Side-chain changes in a nanobody against an OmpR/PhoB-type domain

The target is an OmpR/PhoB-type domain-containing protein from Streptomycetaceae, and the sequence used here may be just one domain of it. The binding site spans helices, a short stretch of strand and neighboring loops, and it mixes nonpolar side chains with charges of both signs.

Target sequence: MLVFGDLEVDTDGMEVRRAGEQVALTPTEMRLLLEFSSAPGTVLSRDKLLERVWDYGWGGDTRVVDVHVQRLRTKIGQDRIETVRGFGYKLRG

The binder is a nanobody of 125 residues, starting from this sequence: EVQLVESGGGVVQPGGSLRLSCAASGFTIRHYLMYWYRQAAGIERELIAYILSSHFRYYVDSVKGRFTISRDNSENTMYLQMNSLRAEDTGLYYCARPRSNEIVAGARRPENLHWGQGTLVTVSS

Structure prediction before any mutation:
Amino acid sequence: MLVFGDLEVDTDGMEVRRAGEQVALTPTEMRLLLEFSSAPGTVLSRDKLLERVWDYGWGGDTRVVDVHVQRLRTKIGQDRIETVRGFGYKLRG
Amino acid sequence: EVQLVESGGGVVQPGGSLRLSCAASGFTIRHYLMYWYRQAAGIERELIAYILSSHFRYYVDSVKGRFTISRDNSENTMYLQMNSLRAEDTGLYYCARPRSNEIVAGARRPENLHWGQGTLVTVSS
């Protein structure tokens, strides 16, 4: 069980809850959330996320990362994932 | 059409190894949370492992350390490497895919999964 404010992530049960309510994520959104959750507070670059979540090589088109970060924010809270301008994204505790 | 075809089952002595395959067609395996289940005689199917990615995999305690789930996205195939097999591992092994691509609590109930036909594993001397 991982907890970040009102967000609860149960990796054994594959459940995500926000303020006690279940959140339905696609596998790509879940992979993205789990990457952030494994390094909370650490800035993850778009290239690193592209490689880790989409299996693309570095230097690829990173726009898919931005799209999925916004989709994830809509589901888990706009303040949960911080944009670090020029560097990437990080999960706030 | 969604199809899952298991193979690699057989008869093996205790302590032996088998590698099961689950060939998927009609969908792209990397886009789904994929499961292995098993069923011993007279018992309901039980989850034994799942794979979300090469970095996020789950195993029940009875197989942890002995079984490894993996997949090859280029061949659209999932695998279960089974080592140190025991008599209690005997059963019919199924791969399964959720009907929905959204991960929710009820999605892995048997009625909400696409199933393969199963492959039989017998561990006996």
């Amino acid at each position: 069980m991982l907890v970040f404010g009102d967000l609860e992530v149960d990796t054994d049960g594959m459940e995500v809850r926000r303020a006690g309510e279940q959140v339905a994520l696609t596998p790509t959104e879940m992979r993205l959330l789990l990457e952030f959750s494994s390094a909370p507070g650490t800035v993850l670059s778009r290239d690193k996320l592209l490689e880790r979540v989409w299996d693309y090589g570095w230097g690829g088109d990173t726009r898919v990362v931005d799209v999925h970060v916004q989709r994830l924010r809509t589901k888990i809270g706009q303040d949960r994932i911080e944009t670090v301008r020029g560097f990437g994204y990080k999960l706030r505790g | 059409e969604v199809q899952l075809v298991e193979s690699g089952g057989g008869v093996v002595q205790p302590g032996g190894s088998l590698r099961l395959s689950c060939a998927a067609s009609g969908f792209t395996i990397r886009h789904y949370l994929m499961y292995w289940y098993r069923q011993a005689a007279g018992i309901e199917r039980e989850l034994i492992a799942y794979i979300l990615s090469s970095h996020f995999r789950y195993y029940v305690d009875s197989v942890k350390g002995r079984f490894t789930i993996s997949r090859d996205n280029s061949e659209n195939t999932m695998y279960l490497q089974m080592n140190s097999l025991r008599a209690e591992d005997t059963g019919l092994y199924y791969c399964a895919r959720p009907r929905s691509n959204e991960i929710v609590a009820g999605a892995r109930r048997p009625e909400n999964l696409h199933w393969g036909q199963g492959t039989l594993v017998t561990v006996s001397s």

Residues are numbered sequentially along each chain, not by an antibody scheme. All structures and outcomes below are computed predictions, and none has been measured in the laboratory. Each round alters the best design so far, and mutations are carried forward only where stated.

Round 1 makes H55R in CDR2, the binder's second variable loop, where His55 lies against target Arg52 and hydrogen bonds to it. The variant is predicted to bind far more tightly than the starting design. Arg55 stays against Arg52 and also forms a salt bridge with target Glu35, which probably outweighs the cost of bringing two positive charges together. H55R is carried forward.

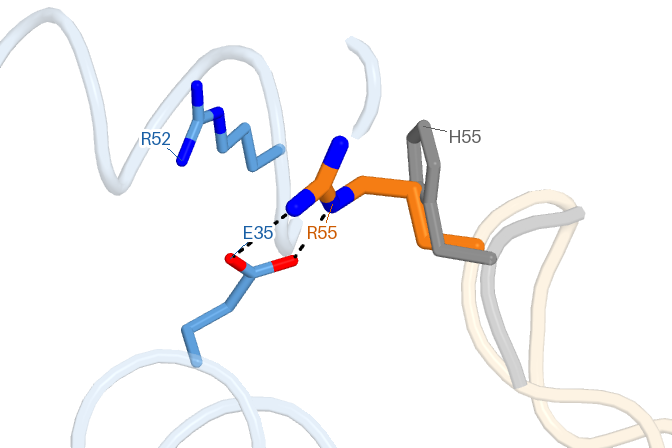
H55R beside target Glu35 and Arg52, with the old side chain in gray, the new one in orange and target residues in blue. In every panel, a dashed line is a polar contact in that particular model; only those that persist from model to model count as bonds in the text.

Round 2 makes F56L next door, where Phe56 rests on target Leu34 and Glu35. The computed change in binding is a large decrease. Leucine touches target Arg31 and Leu34 but no longer Glu35, suggesting that a branched side chain covers this helix less well than a flat ring.

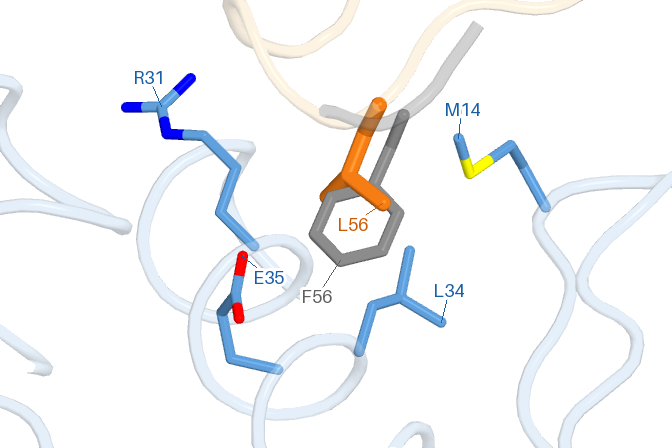
F56L with target Met14, Arg31, Leu34 and Glu35.

Round 3 makes I103L in CDR3. Ile103 sits among target Met14, Pro27 and Met30, and its backbone hydrogen bonds to that of target Leu25. Calculations indicate that the mutation is roughly neutral toward complex formation, and isoleucine stays. Leucine preserves the backbone bond and trades target Met14 for Thr26, so an aliphatic side chain of equal size appears to serve about as well.

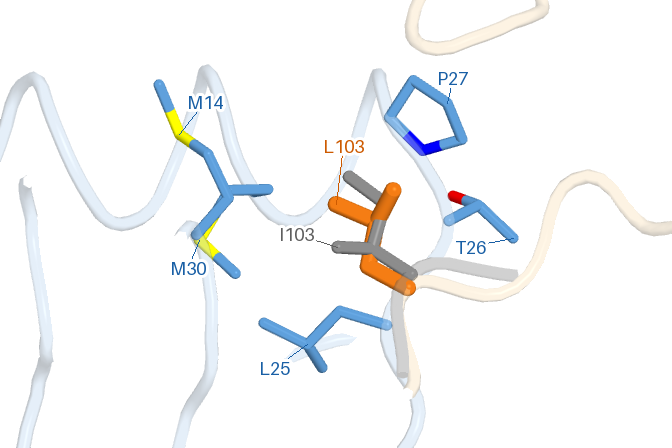
I103L with target Met14, Leu25, Thr26, Pro27 and Met30.

Round 4 combines N101F, I103Y and R108W. Asn101 grazes target Leu25 through Pro27, Ile103 occupies its nonpolar patch, and Arg108 hydrogen bonds to the backbone of target Gly13. This variant is predicted to bind far less tightly than the best design so far. Phe101 meets target Thr26 and Pro27, but Tyr103 loses Pro27 and Trp108 loses the Gly13 bond. Either loss could contribute.

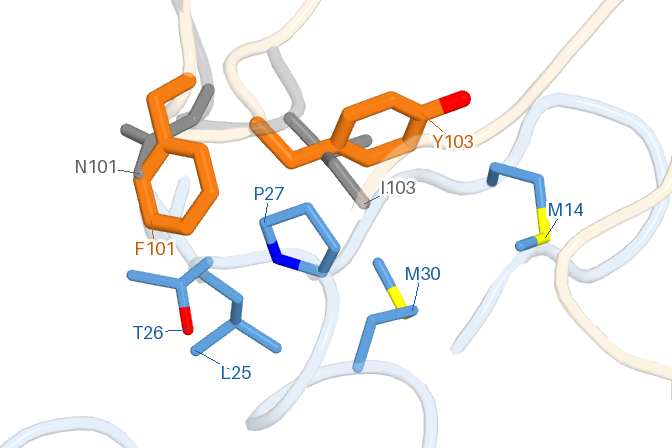
I103Y and N101F with target Met14, Leu25, Thr26, Pro27 and Met30.

Round 5 combines Y50L, L52W and N101Y. Tyr50 touches target Met14 and bonds to the backbone of Asp12, Leu52 nestles among target Met14, Pro27, Met30 and Arg31, and Asn101 makes little contact. Modelled binding falls steeply. Leu50 lacks the hydrogen-bonding hydroxyl, Trp52 shifts toward target Gly13 and Leu34, and Tyr101 reaches target Thr26 and Pro27. Binder Leu33 and Ile103 also lose contacts, perhaps because the bulky tryptophan disturbs the fit.

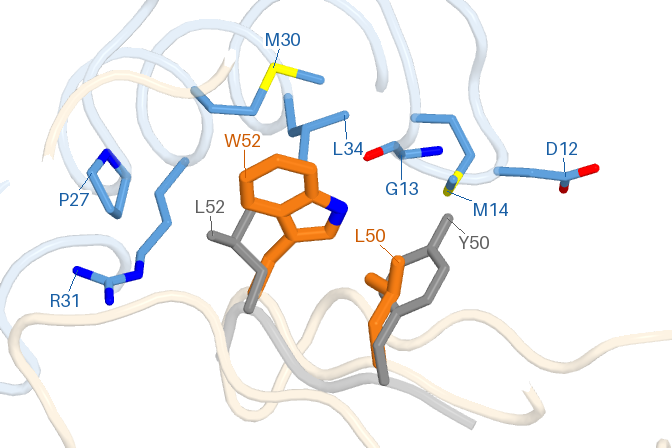
L52W and Y50L with target Asp12, Gly13, Met14, Pro27, Met30, Arg31 and Leu34.

Round 6 makes F56T, replacing the ring that lies over target Leu34 and Glu35. Calculations indicate that this strongly disfavors complex formation. Threonine retains only the Leu34 contact and, like leucine, probably covers too little of the helix.

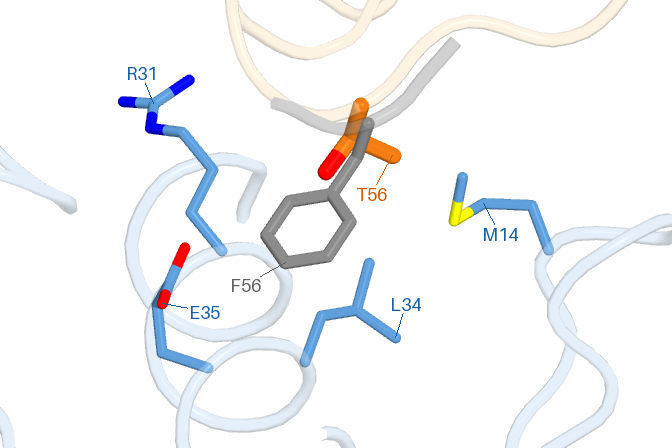
F56T with target Met14, Arg31, Leu34 and Glu35.

Round 7 makes I103F, at the position facing target Met14, Pro27 and Met30. The variant is expected to bind much more weakly than the best design so far. Phenylalanine keeps those partners and the backbone bond and adds target Thr26, while binder Val104 comes away from target Ala24. The ring may displace the loop, so touching more residues need not mean fitting better.

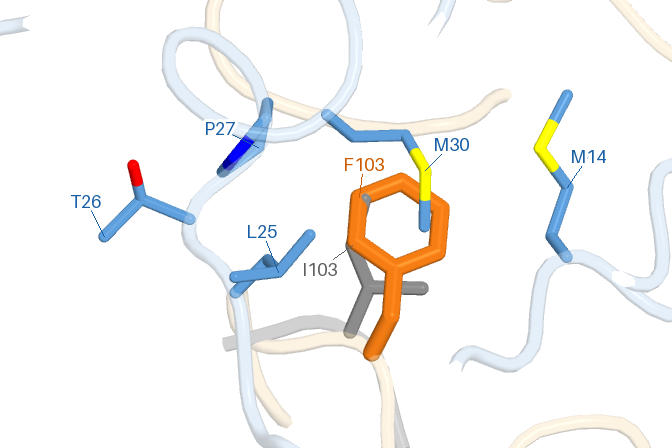
I103F with target Met14, Leu25, Thr26, Pro27 and Met30.

Round 8 makes L33I in CDR1, where Leu33 leans on target Met14. The computed effect is a decrease in binding. Isoleucine touches the same residue, so the contacts do not explain the difference.

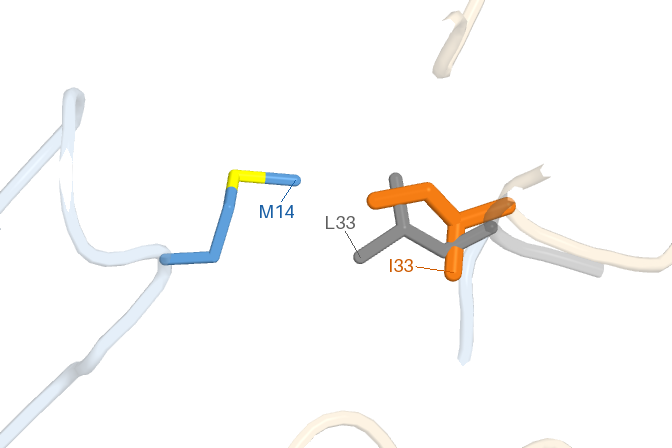
L33I with target Met14.

Round 9 combines S53L, I103F and A105P. Ser53 lies against target Arg31, Ile103 sits in the nonpolar patch, and Ala105 skims target Glu15 and Gln22. In the calculations, the set strongly disfavors complex formation. The binder cannot be placed reliably, so its new contacts are unknown, although I103F is already damaging alone.

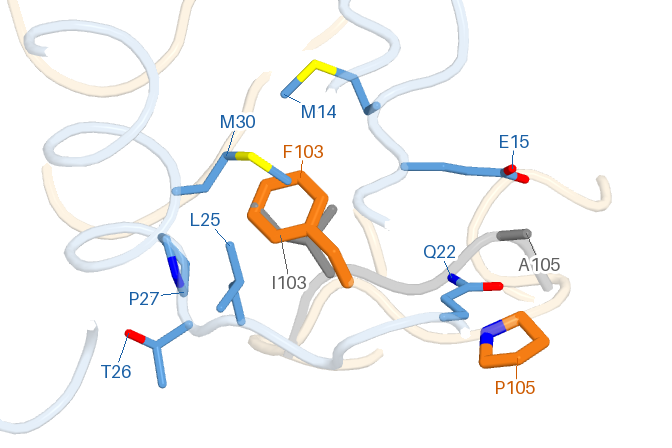
I103F and A105P with target Met14, Glu15, Gln22, Leu25, Pro27 and Met30.

Round 10 combines R30F, F56H and N101L. Arg30 makes a backbone hydrogen bond to target Arg31, with the two positive charges close together. Phe56 covers target Leu34 and Glu35, and Asn101 is peripheral. The variant is predicted to bind about as tightly as the best design so far, and is not kept. Phe30 removes the repulsion and meets target Trp54, Leu101 meets target Thr26 and Pro27, and His56 holds only target Leu34. Gains and losses may cancel.

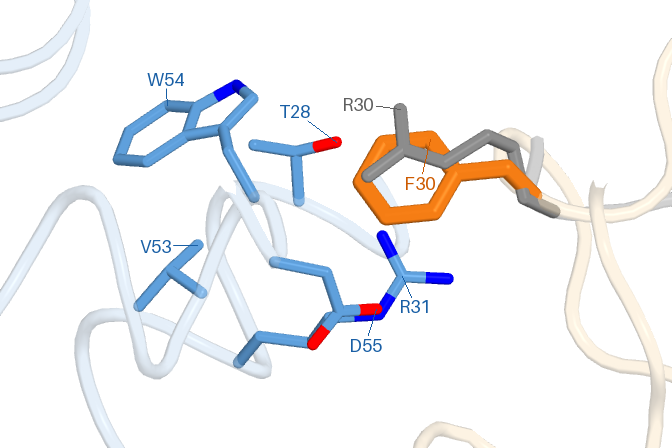
R30F with target Thr28, Arg31, Val53, Trp54 and Asp55.

Round 11 pairs S53L with V104F. Ser53 touches target Arg31, and Val104 touches target Ala24. The predicted result is a large drop in binding. Both replacements keep those partners, and Phe104 adds target Gln22, but binder Arg30 loses its backbone bond to target Arg31. Added bulk may shift the loops, though neither mutation can be singled out.

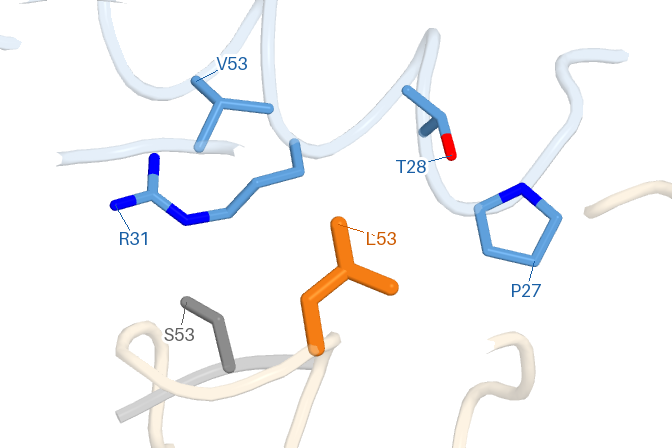
S53L with target Pro27, Thr28, Arg31 and Val53.

Round 12 pairs R30M with V104T, changing the arginine beside target Arg31 and the valine on target Ala24. Calculations indicate that the pair favors complex formation, and both are carried forward. Binder Met30 keeps the backbone bond without the like charge, and Thr104 touches target Gln22 as well as Ala24. New hydrogen bonds join binder Asn73 to target Asp55 and the backbone of binder Ala105 to Gln22. Charge relief and a better seated CDR3 are both plausible causes.

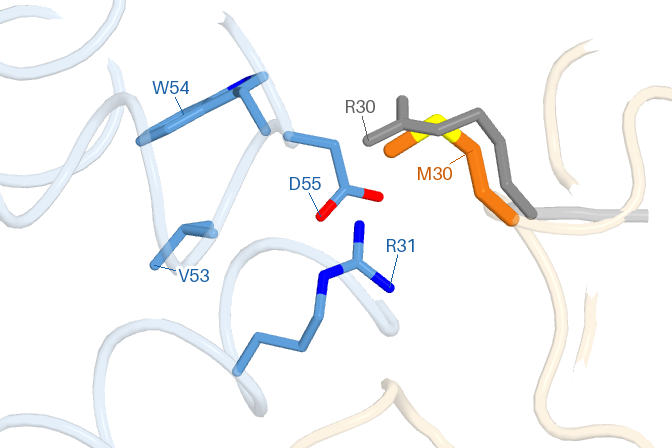
R30M with target Arg31, Val53, Trp54 and Asp55.

Round 13 combines Y50L, R55W and Y58N. Tyr50 bonds to the backbone of target Asp12, Arg55 pairs with target Glu35, and Tyr58 rests on Asp12. The variant is predicted to bind far less tightly than the best design so far. Asn58 gains hydrogen bonds to Asp12, but Leu50 loses its own, and Trp55 touches only target Arg52. Given round 1, the missing salt bridge is a likely contributor.

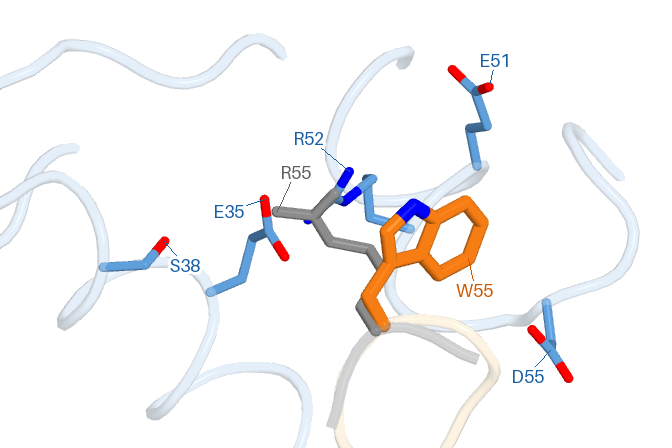
R55W with target Glu35, Ser38, Glu51, Arg52 and Asp55.

Round 14 makes T104S, removing a methyl group from the residue that lies on target Gln22 and Ala24. Computed binding decreases. Serine scarcely reaches Gln22, and binder Ala105 loses its bond to that residue. The methyl group probably helps to seat this part of the loop.

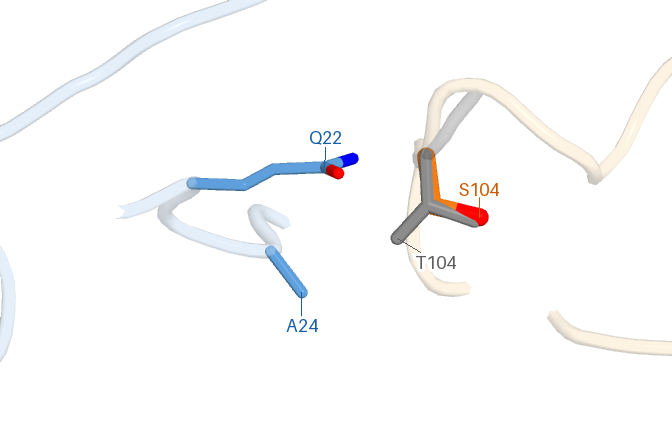
T104S with target Gln22 and Ala24.

Round 15 combines M30I, H31Y and L52P. Binder Met30 bonds through its backbone to target Arg31, His31 brushes target Pro27, and Leu52 contacts target Met14, Pro27, Met30 and Arg31. Calculations show complex formation to be strongly disfavored. Ile30 and Tyr31 behave much like their predecessors, whereas Pro52 packs only against target Met14 and Leu34. Losing the leucine's packing is a reasonable, though unisolated, explanation.

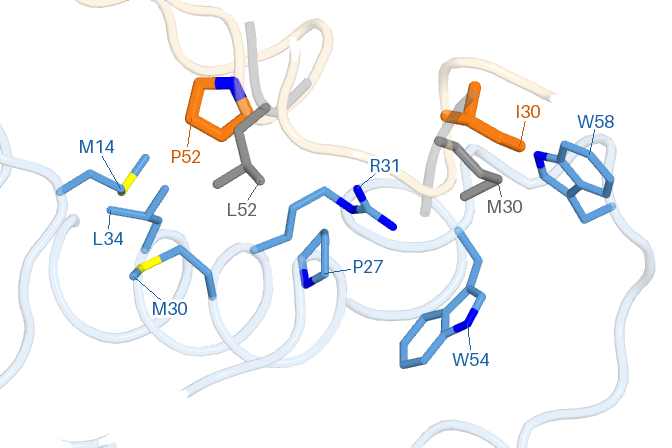
L52P and M30I with target Met14, Pro27, Met30, Arg31, Leu34 and Trp54.

Round 16 combines H31D, R57K and E102L. His31 lightly touches target Pro27, Arg57 has no lasting contact, and Glu102 lies on target Ala24. The variant is predicted to bind more tightly than the best design so far, and all three mutations are kept. Leu102 spans target Ala24 and Thr26, while Asp31 and Lys57 hardly touch the target. The added nonpolar contact may help, as may a negative charge in the loop facing target Arg31.

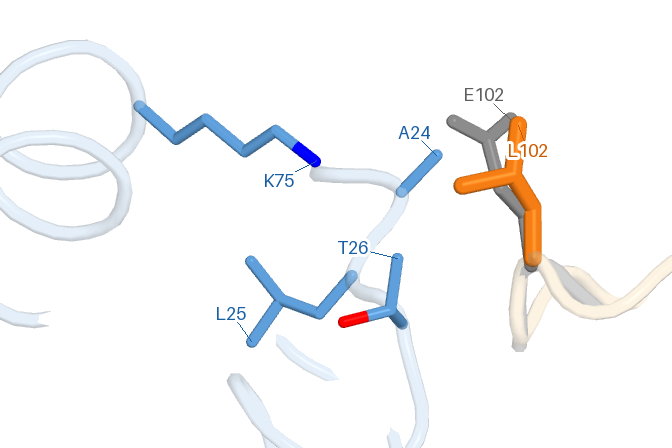
E102L with target Ala24, Leu25, Thr26 and Lys75.

Round 17 combines D31K, L102K and T104A. Asp31 grazes target Pro27, Leu102 covers target Ala24 and Thr26, and Thr104 covers target Gln22 and Ala24. The modelled change in binding is a large decrease. Lys31 remains peripheral, Lys102 leaves Ala24 and approaches target Lys75, and Ala104 makes almost no contact. Repulsion probably adds to the kind of packing loss seen with T104S.

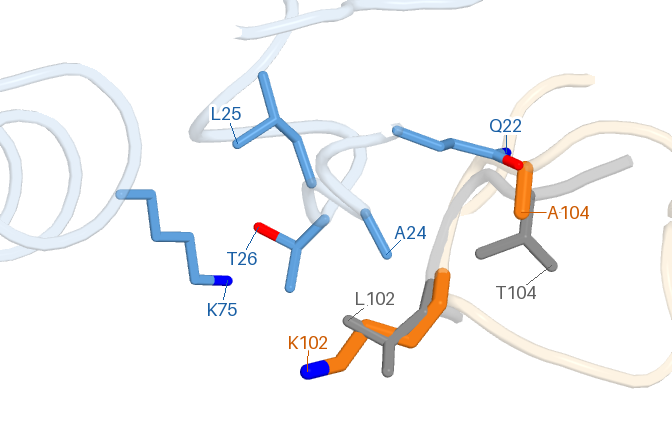
L102K and T104A with target Gln22, Ala24, Leu25, Thr26 and Lys75.

Round 18 makes Y58K, where Tyr58 lies against target Asp12. Calculations indicate that the mutation disfavors complex formation. Lysine forms a salt bridge with Asp12, but binder Leu33 parts from target Met14, and binder Thr104 and Ala105 from target Gln22. Charged groups must shed water to pair, and this pair apparently does not repay what is lost.

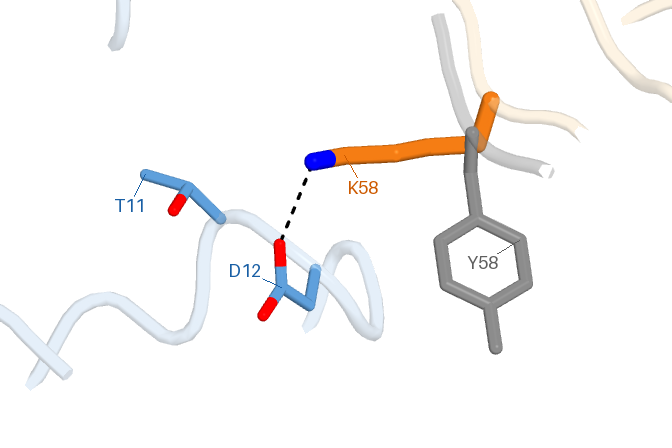
Y58K with target Thr11 and Asp12.

Round 19 combines Y32Q, L52W and R55H. Tyr32 skims target Pro27, Leu52 sits in the nonpolar patch, and Arg55 pairs with target Glu35. The variant is expected to bind far less tightly than the best design so far. Gln32 stays marginal, Trp52 adds target Leu34 but loses the backbone bond to target Arg31, and His55 gives up the salt bridge. Reversing round 1 probably hurts, and crowding by tryptophan may compound it.

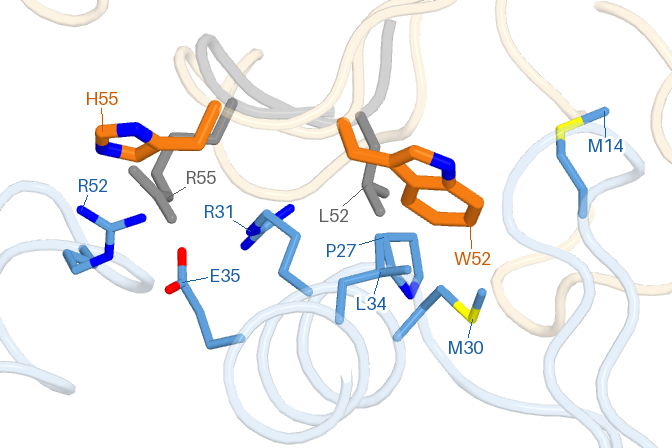
L52W and R55H with target Met14, Pro27, Met30, Arg31, Leu34, Glu35 and Arg52.

The best design overall comes from round 16. It carries R30M, H31D, H55R, R57K, E102L and V104T, and is predicted to bind far more tightly than the starting design.

Final sequence: EVQLVESGGGVVQPGGSLRLSCAASGFTIMDYLMYWYRQAAGIERELIAYILSSRFKYYVDSVKGRFTISRDNSENTMYLQMNSLRAEDTGLYYCARPRSNLITAGARRPENLHWGQGTLVTVSS

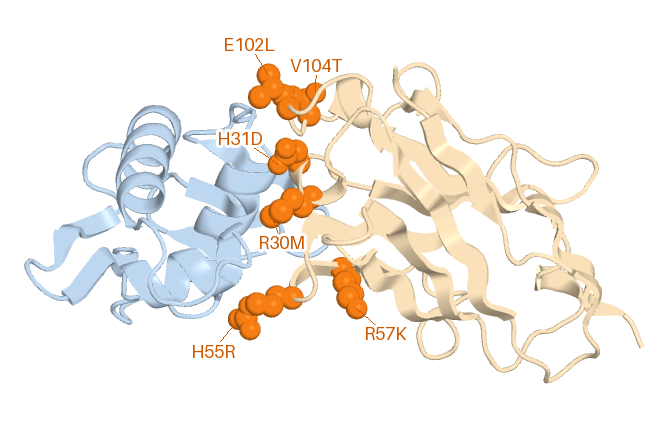
The final complex, with the target in pale blue, the binder in pale orange and the side chains that differ from the start as orange spheres.

Against this target, the predictions favor medium-sized aliphatic side chains on the patch formed by target Met14, Pro27 and Met30: leucine at binder positions 33 and 52, and isoleucine or leucine at 103. Backbone hydrogen bonds to target Leu25 and Arg31 accompany this packing. Around the patch, they favor arginine at binder position 55 to reach target Glu35, phenylalanine at 56 over target Leu34, and tyrosines at 50 and 58 beside target Asp12. Threonine at binder position 104 suits target Gln22 and Ala24, and uncharged, nonpolar residues appear to suit binder positions 30 and 102. The preferences at 30, 50, 52 and 102 are less certain, because they rest on combined mutations.

The predictions disfavor aromatic rings at binder position 103, leucine or threonine at 56, lysine at 58 and side chains smaller than threonine at 104. More tentatively, they argue against tryptophan or proline at 52, leucine at 53 and positive charges beside target Arg31 or Lys75. They favor new contacts that leave the surrounding packing intact.